Mutating a minibinder against a Verrucomicrobiota response regulator receiver

The starting design was a helical minibinder of 63 residues that lay with its second and third helices against a response regulator receiver from Verrucomicrobiota. All structures here were modelled, and all binding outcomes were predicted from them rather than measured.

Target sequence: MNTILLVEDDPACAAMLRTALNTFGHQVVLAPDGKQALRLFDPQSMNVAVVDLMMPEMDGMELIMRLQEREPGVRVIAMTGGGRGKPEAYLRMAERLGAVKSLAKPFPLEALRQAVGECLDA

Starting binder: SSEEELFEKLIERLAEYVANGDYGALTESEIRRLMRILGEEDDEDVQELLIDIIVKAMRARMQ

A model of the two together, with the target as the first chain:
Amino acid sequence: MNTILLVEDDPACAAMLRTALNTFGHQVVLAPDGKQALRLFDPQSMNVAVVDLMMPEMDGMELIMRLQEREPGVRVIAMTGGGRGKPEAYLRMAERLGAVKSLAKPFPLEALRQAVGECLDA
Amino acid sequence: SSEEELFEKLIERLAEYVANGDYGALTESEIRRLMRILGEEDDEDVQELLIDIIVKAMRARMQ
Repeated sequence: MNTILLVEDDPACAAMLRTALNTFGHQVVLAPDGKQALRLFDPQSMNVAVVDLMMPEMDGMELIMRLQEREPGVRVIAMTGGGRGKPEAYLRMAERLGAVKSLAKPFPLEALRQAVGECLDA
Repeated sequence: SSEEELFEKLIERLAEYVANGDYGALTESEIRRLMRILGEEDDEDVQELLIDIIVKAMRARMQ
């Protein structure tokens, strides 16, 4: 049994992603921003974090670094979209900062299921 | 001055920071500006240079 830390500030998106992850069989702790994510993060029960990056916002990138600093074994899935700019470059940056998977919004929910499953199977 | 002139001044400051290895001198506002430039850049080699600078600056600020 694993709990997923979901970091998403848009309530509608957060509710949809939580529902999808619950349907995939995972428990979810939702944080609306990086500060709450760090407060709620429990490395004993949370091996996977799904972090929504806001472009050109720094907070998601900083969160990736802070989670890795606190627990090097945590698997971070970065997702981005809805901002100005090219999501692929931001996702490459997130991977340079330590994210193990990246998803550009909009993505099919099956892609999220697969990314989370791969992170948990390691 | 023009937006083009302000951009050129940012690039000059950036070159000075990189040459001196002082990525921690970049402010949060300057890093956000670089991220906007990254999102509009089409050249993959320039993208990788920008990513490298931004990552180093963000890590330096965590100290």

The binder's hydrophobic side chains covered a patch around target Met58, Met61 and Met93, while its acidic residues paired with target Arg84, Lys86, Arg92 and Arg96. Each round mutated the parent, meaning the best design so far. Residues belong to the binder unless marked as the target's.

In round 1, p.Met58Tyr with p.Met62Arg looked like a downgrade in silico. Met58, in helix 3, had rested against target Met58, Met61, Glu62 and Met65, but tyrosine kept only target Met61 and Met65. Arg62 traded packing against target Arg66 for a salt bridge to target Glu69. Flexible methionines may have suited this surface better.

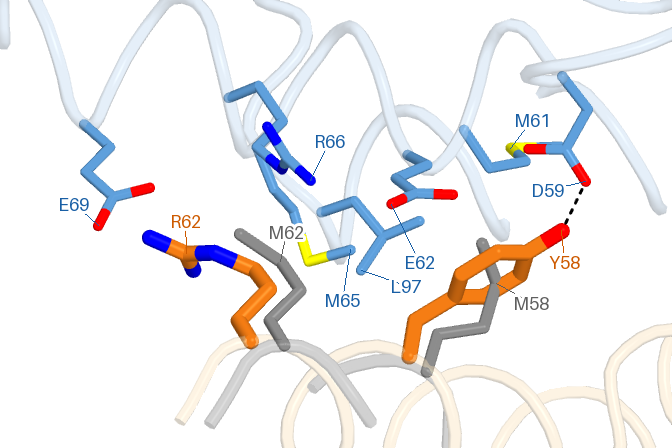
The p.Met58Tyr and p.Met62Arg sites near target Met61, Met65 and Glu69, with old side chains gray, new ones orange and target residues blue. Dashes in these pictures mark polar contacts in a single prediction; a bond that most other predictions lack is treated as absent in the text.

Once p.Asp52His and p.Val55Leu were introduced in round 2, the binder was predicted to bind more loosely. His52 lost the salt bridge to target Arg96, while Leu55 reached beyond target Leu97 to target Met93 and Arg96. Leu38 lost contact with target Met93, so the bulkier Leu55 may have disturbed the fit.

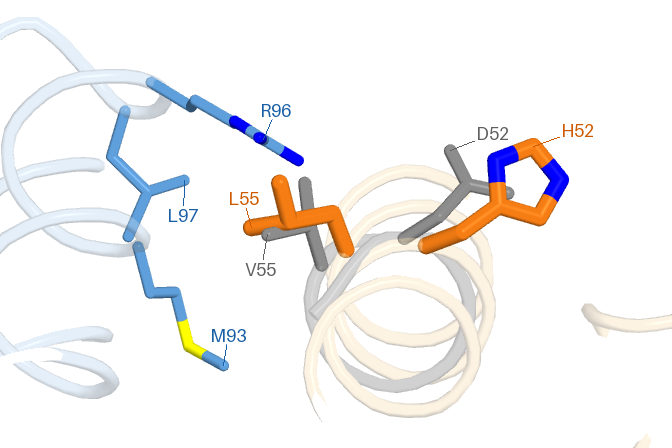
The p.Asp52His and p.Val55Leu sites with target Met93, Arg96 and Leu97.

Round 3 paired p.Arg36Lys with p.Leu38Glu and gave a far worse predicted binder. In helix 2, Arg36 had leaned on target Pro56, and Leu38 on target Ala89, Tyr90 and Met93. The variant could not be placed reliably on the target, plausibly because burying a charge in that hydrophobic spot was costly.

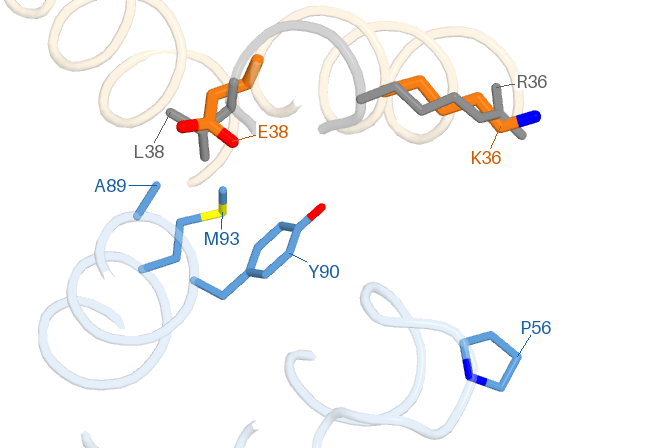
The p.Arg36Lys and p.Leu38Glu sites with target Pro56, Ala89, Tyr90 and Met93.

With p.Glu12Asn and p.Gln63Lys in round 4, the modelled association seemed to hold. Neither position, in helix 1 and at the C-terminus respectively, had a lasting contact with the target before or after.

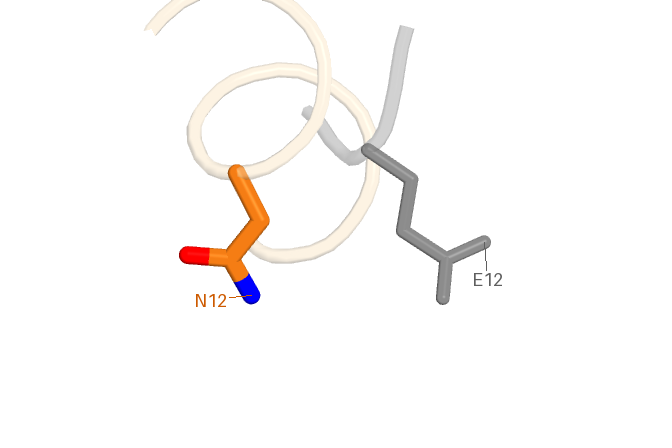
A close-up of p.Glu12Asn, with no target residue nearby.

Round 5 set p.Glu40Gln with p.Asp52Glu against the parent, and the two were predicted to bind about equally. Gln40, in helix 2, lost the salt bridge to target Arg84, and the longer Glu52 only grazed target Arg96. Neither original bridge therefore seemed essential.

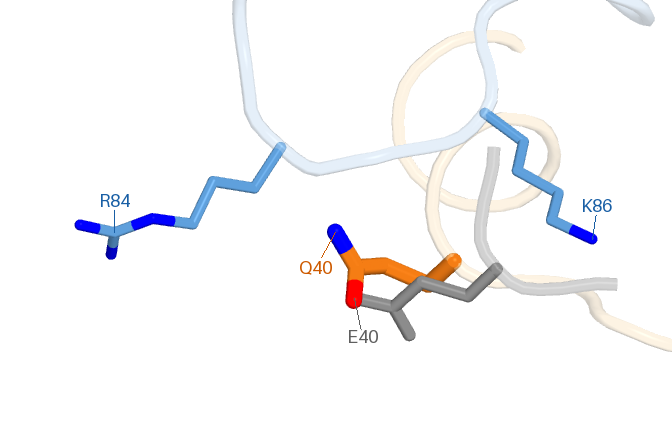
The p.Glu40Gln site with target Arg84 and Lys86.

Predicted affinity after p.Arg36Val and p.Glu41Tyr in round 6 stood roughly level with the parent's. Valine met target Pro56 as arginine had, suggesting that this contact needed no charge. Loop residue 41 still only brushed target Lys86.

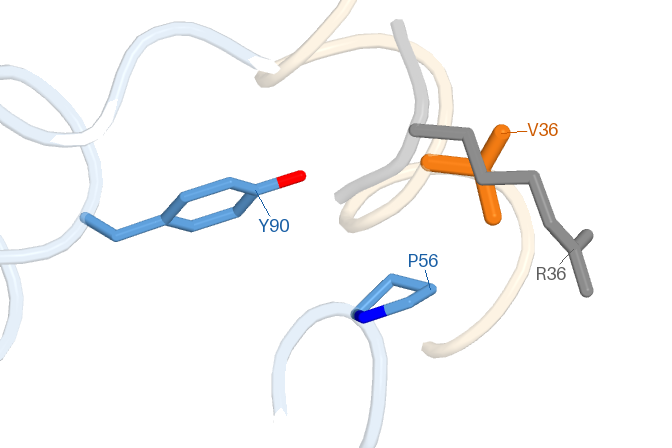
The p.Arg36Val site with target Pro56 and Tyr90.

Checked in silico in round 7, p.Arg32Tyr with p.Gln47Ile looked like a wash. Tyr32, in helix 2, gave up faint contacts with target Pro56 and Glu57. Ile47, in helix 3, lost the hydrogen bond to target Arg92, but Glu44 and Ile51 gained contacts with that arginine, perhaps compensating.

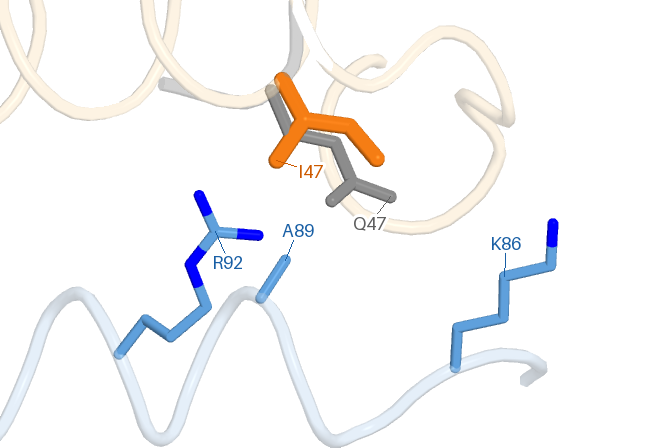
The p.Gln47Ile site with target Lys86, Ala89 and Arg92.

Once round 8 brought in p.Glu48Leu and p.Asp52Asn, looser binding was predicted. Glu48 had formed salt bridges with target Arg92 and Arg96, whereas leucine scarcely reached the former. Asn52 held target Arg96 by a hydrogen bond alone. Neutralizing both helix 3 acids probably left these arginines poorly matched.

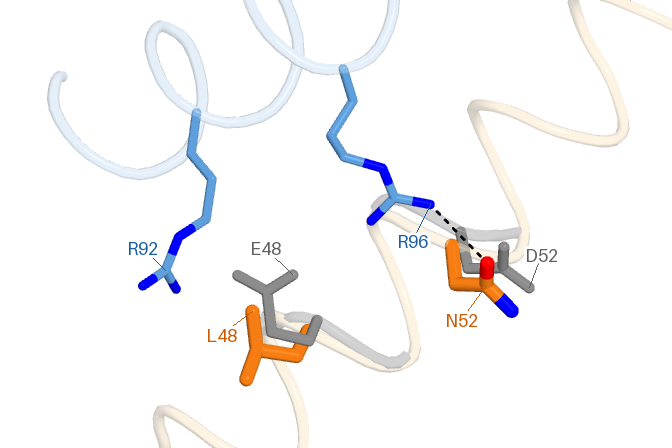
The p.Glu48Leu and p.Asp52Asn sites with target Arg92 and Arg96.

Round 9, p.Asp42Trp with p.Ile51Met, gave a worse predicted binder. Loop residue 42 lost its salt bridge to target Lys86. Met51 kept isoleucine's contacts with target Met93 and Arg96 and added target Ala89 and Arg92, but the wider packing brought no net gain.

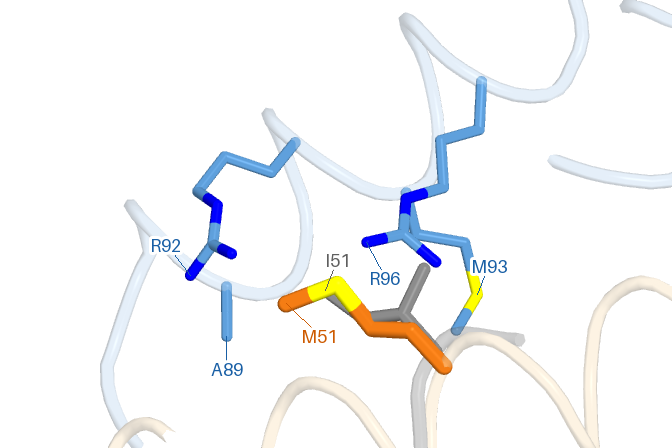
The p.Ile51Met site with target Ala89, Arg92, Met93 and Arg96.

With p.Val55Trp and p.Arg61Ser in round 10, the modelled association seemed to deteriorate. Position 61 stayed clear of the target, while Trp55 spread from target Leu97 onto target Arg96. That arginine lost its salt bridge with Glu48 and its backbone hydrogen bond with Arg59, suggesting crowding by the large ring.

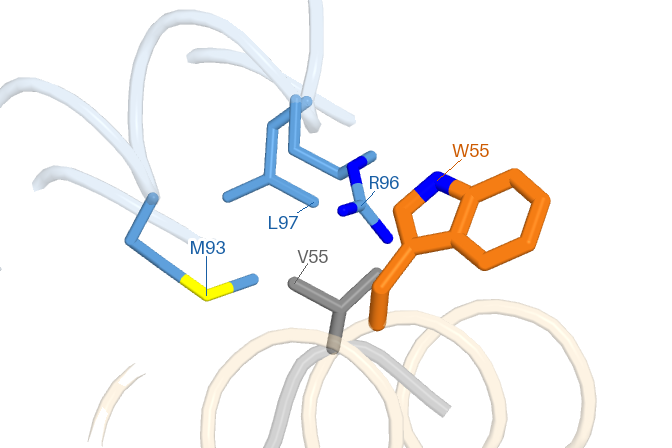
The p.Val55Trp site with target Met93, Arg96 and Leu97.

Round 11 compared p.Glu40Lys plus p.Glu41Ile with the parent, and computed binding was about the same. Ile41 skimmed target Lys86 as glutamate had. Lys40 lost the bridge to target Arg84, which again appeared dispensable.

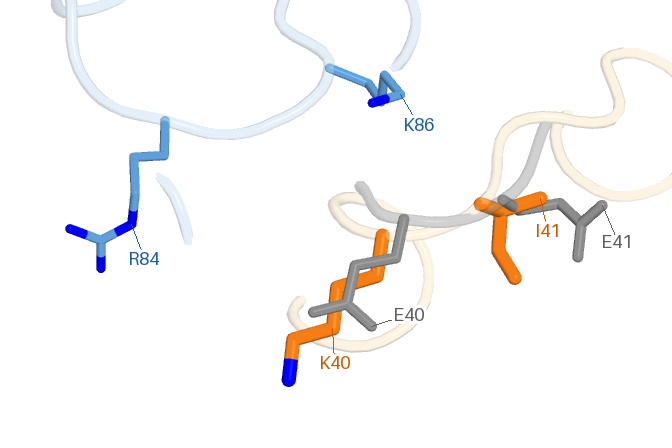
The p.Glu40Lys and p.Glu41Ile sites with target Arg84 and Lys86.

Expected affinity after p.Ser2Glu and p.Glu41Thr in round 12 stayed near the parent's. Position 2, in helix 1, remained off the interface, and position 41 kept its marginal contact with target Lys86.

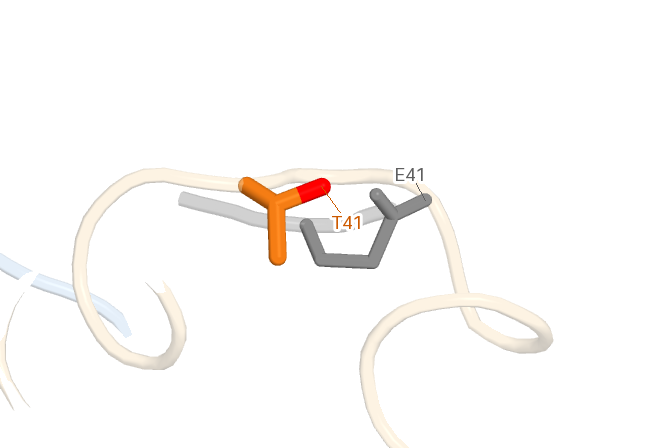
A close-up of p.Glu41Thr, with no target residue drawn.

In round 13, p.Tyr17Pro with p.Met35Ile looked like an upgrade in silico, and this variant replaced the starting design as parent. Ile35, in helix 2, kept the backbone hydrogen bond to target Tyr90 and the contact with target Met93, while trading target Met58 and Met61 for packing against that tyrosine. The branched side chain may have fitted better. However, Pro17 could have reshaped helix 1, although position 17 had no stable target contact in either form, so neither mutation could be credited alone.

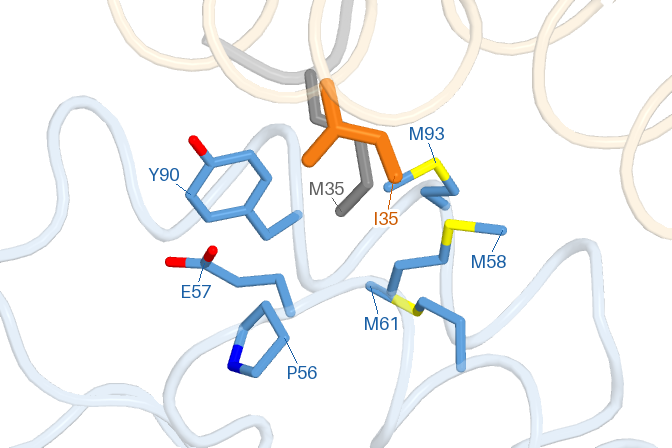
The p.Met35Ile site with target Met58, Met61, Tyr90 and Met93.

Once p.Arg32Lys and p.Glu44Val were added in round 14, the binder was predicted to bind much as the new parent did. Lys32 kept arginine's contact with target Met58 and gained a salt bridge to target Glu57, while Val44 came just within reach of target Arg92. The extra bridge brought no evident benefit.

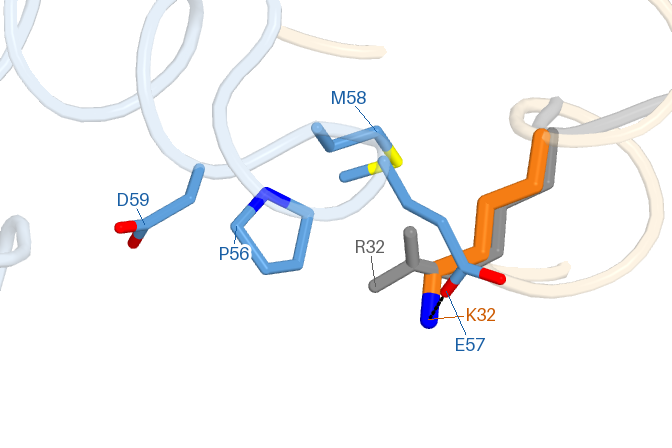
The p.Arg32Lys site with target Glu57, Met58 and Asp59.

Round 15 combined p.Gly39Gln with p.Gln47Trp and gave a far worse predicted binder. Gln39 kept glycine's backbone hydrogen bond to target Lys86 and added hydrogen bonds to target Glu57 and Tyr90, but Ile35 lost its own to that tyrosine. Trp47 exchanged the hydrogen bond to target Arg92 for broad packing around target Ala89. Either larger side chain may have strained a close fit.

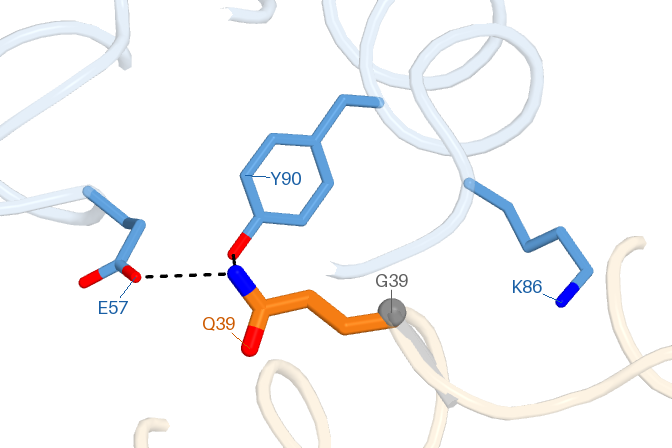
The p.Gly39Gln site with target Glu57, Lys86 and Tyr90.

With p.Ile11Met and p.Ile54Ala in round 16, the modelled association seemed to improve, and both were carried forward. Ala54, in helix 3, still met target Met93, which Val55 now also reached, and Ile35 gained contact with target Glu57. The smaller residue may have let the helices settle closer, though Met11, off the interface like the isoleucine before it, could have acted through the fold.

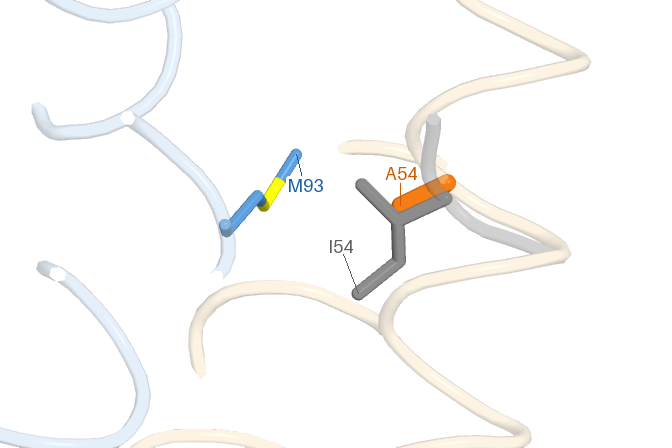
The p.Ile54Ala site with target Met93.

Round 17 set p.Glu3Asn with p.Ser29Ala against this parent, and predicted binding was much the same. Neither site, in helices 1 and 2 respectively, engaged the target before or after. Ile35 lost its hydrogen bond to target Tyr90, so that loss alone probably did not explain round 15.

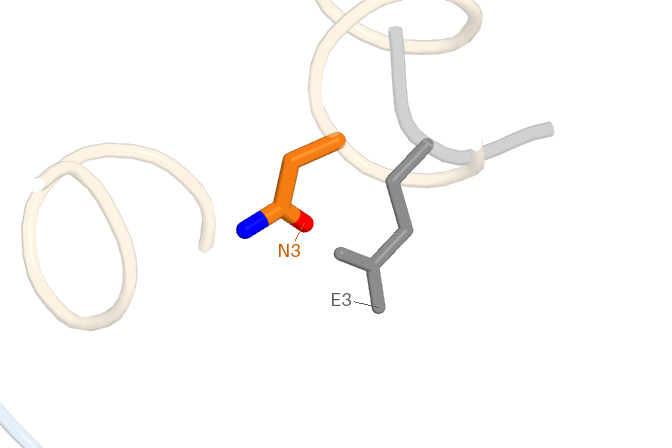
A close-up of p.Glu3Asn, with no target residue nearby.

Predicted affinity after p.Ile31Arg and p.Glu41Arg in round 18 stood below the parent's. Arg31, in helix 2, still lay against target Met58, but Glu28 lost that contact and Ile35 parted from target Glu57. Arg41 remained at the fringe of target Lys86. Since position 41 had tolerated other changes, a long, charged residue at 31 was the likelier cause.

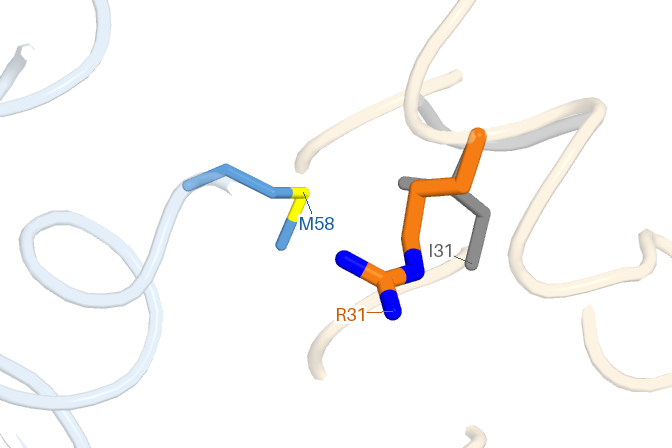
The p.Ile31Arg site with target Met58.

The best design came from round 16 and carried p.Ile11Met, p.Tyr17Pro, p.Met35Ile and p.Ile54Ala. It was predicted to bind far better than the starting design, with a confidently modelled interface.

Final binder: SSEEELFEKLMERLAEPVANGDYGALTESEIRRLIRILGEEDDEDVQELLIDIAVKAMRARMQ

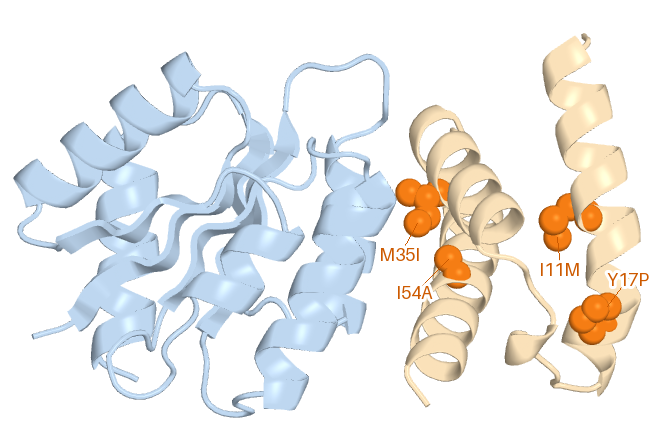
The final complex, with the target pale blue, the binder pale orange and the mutated side chains as orange spheres.

Overall, the predictions favored a hydrophobic face of modest bulk against the target's methionine-rich patch. Ile31, Ile35 and Leu38 together covered target Met58, Tyr90 and Met93, and Ile51, Ala54 and Val55 gathered around target Met93. The binder's flexible Met58 and Met62 lay against target Met65. At the rim, the favored designs kept Gly39 and Asp42 at target Lys86, and acidic residues, notably Glu48, facing target Arg92 and Arg96. Positions 32, 40 and 41 appeared tolerant.

Because mutations came in pairs, the role of each remained an inference. The predictions disfavored variants that put charge at 31 or 38, added bulk at 39, 55 or 58, replaced Asp42 and Ile51 together, or neutralized both 48 and 52, even when the new side chains touched more of the target.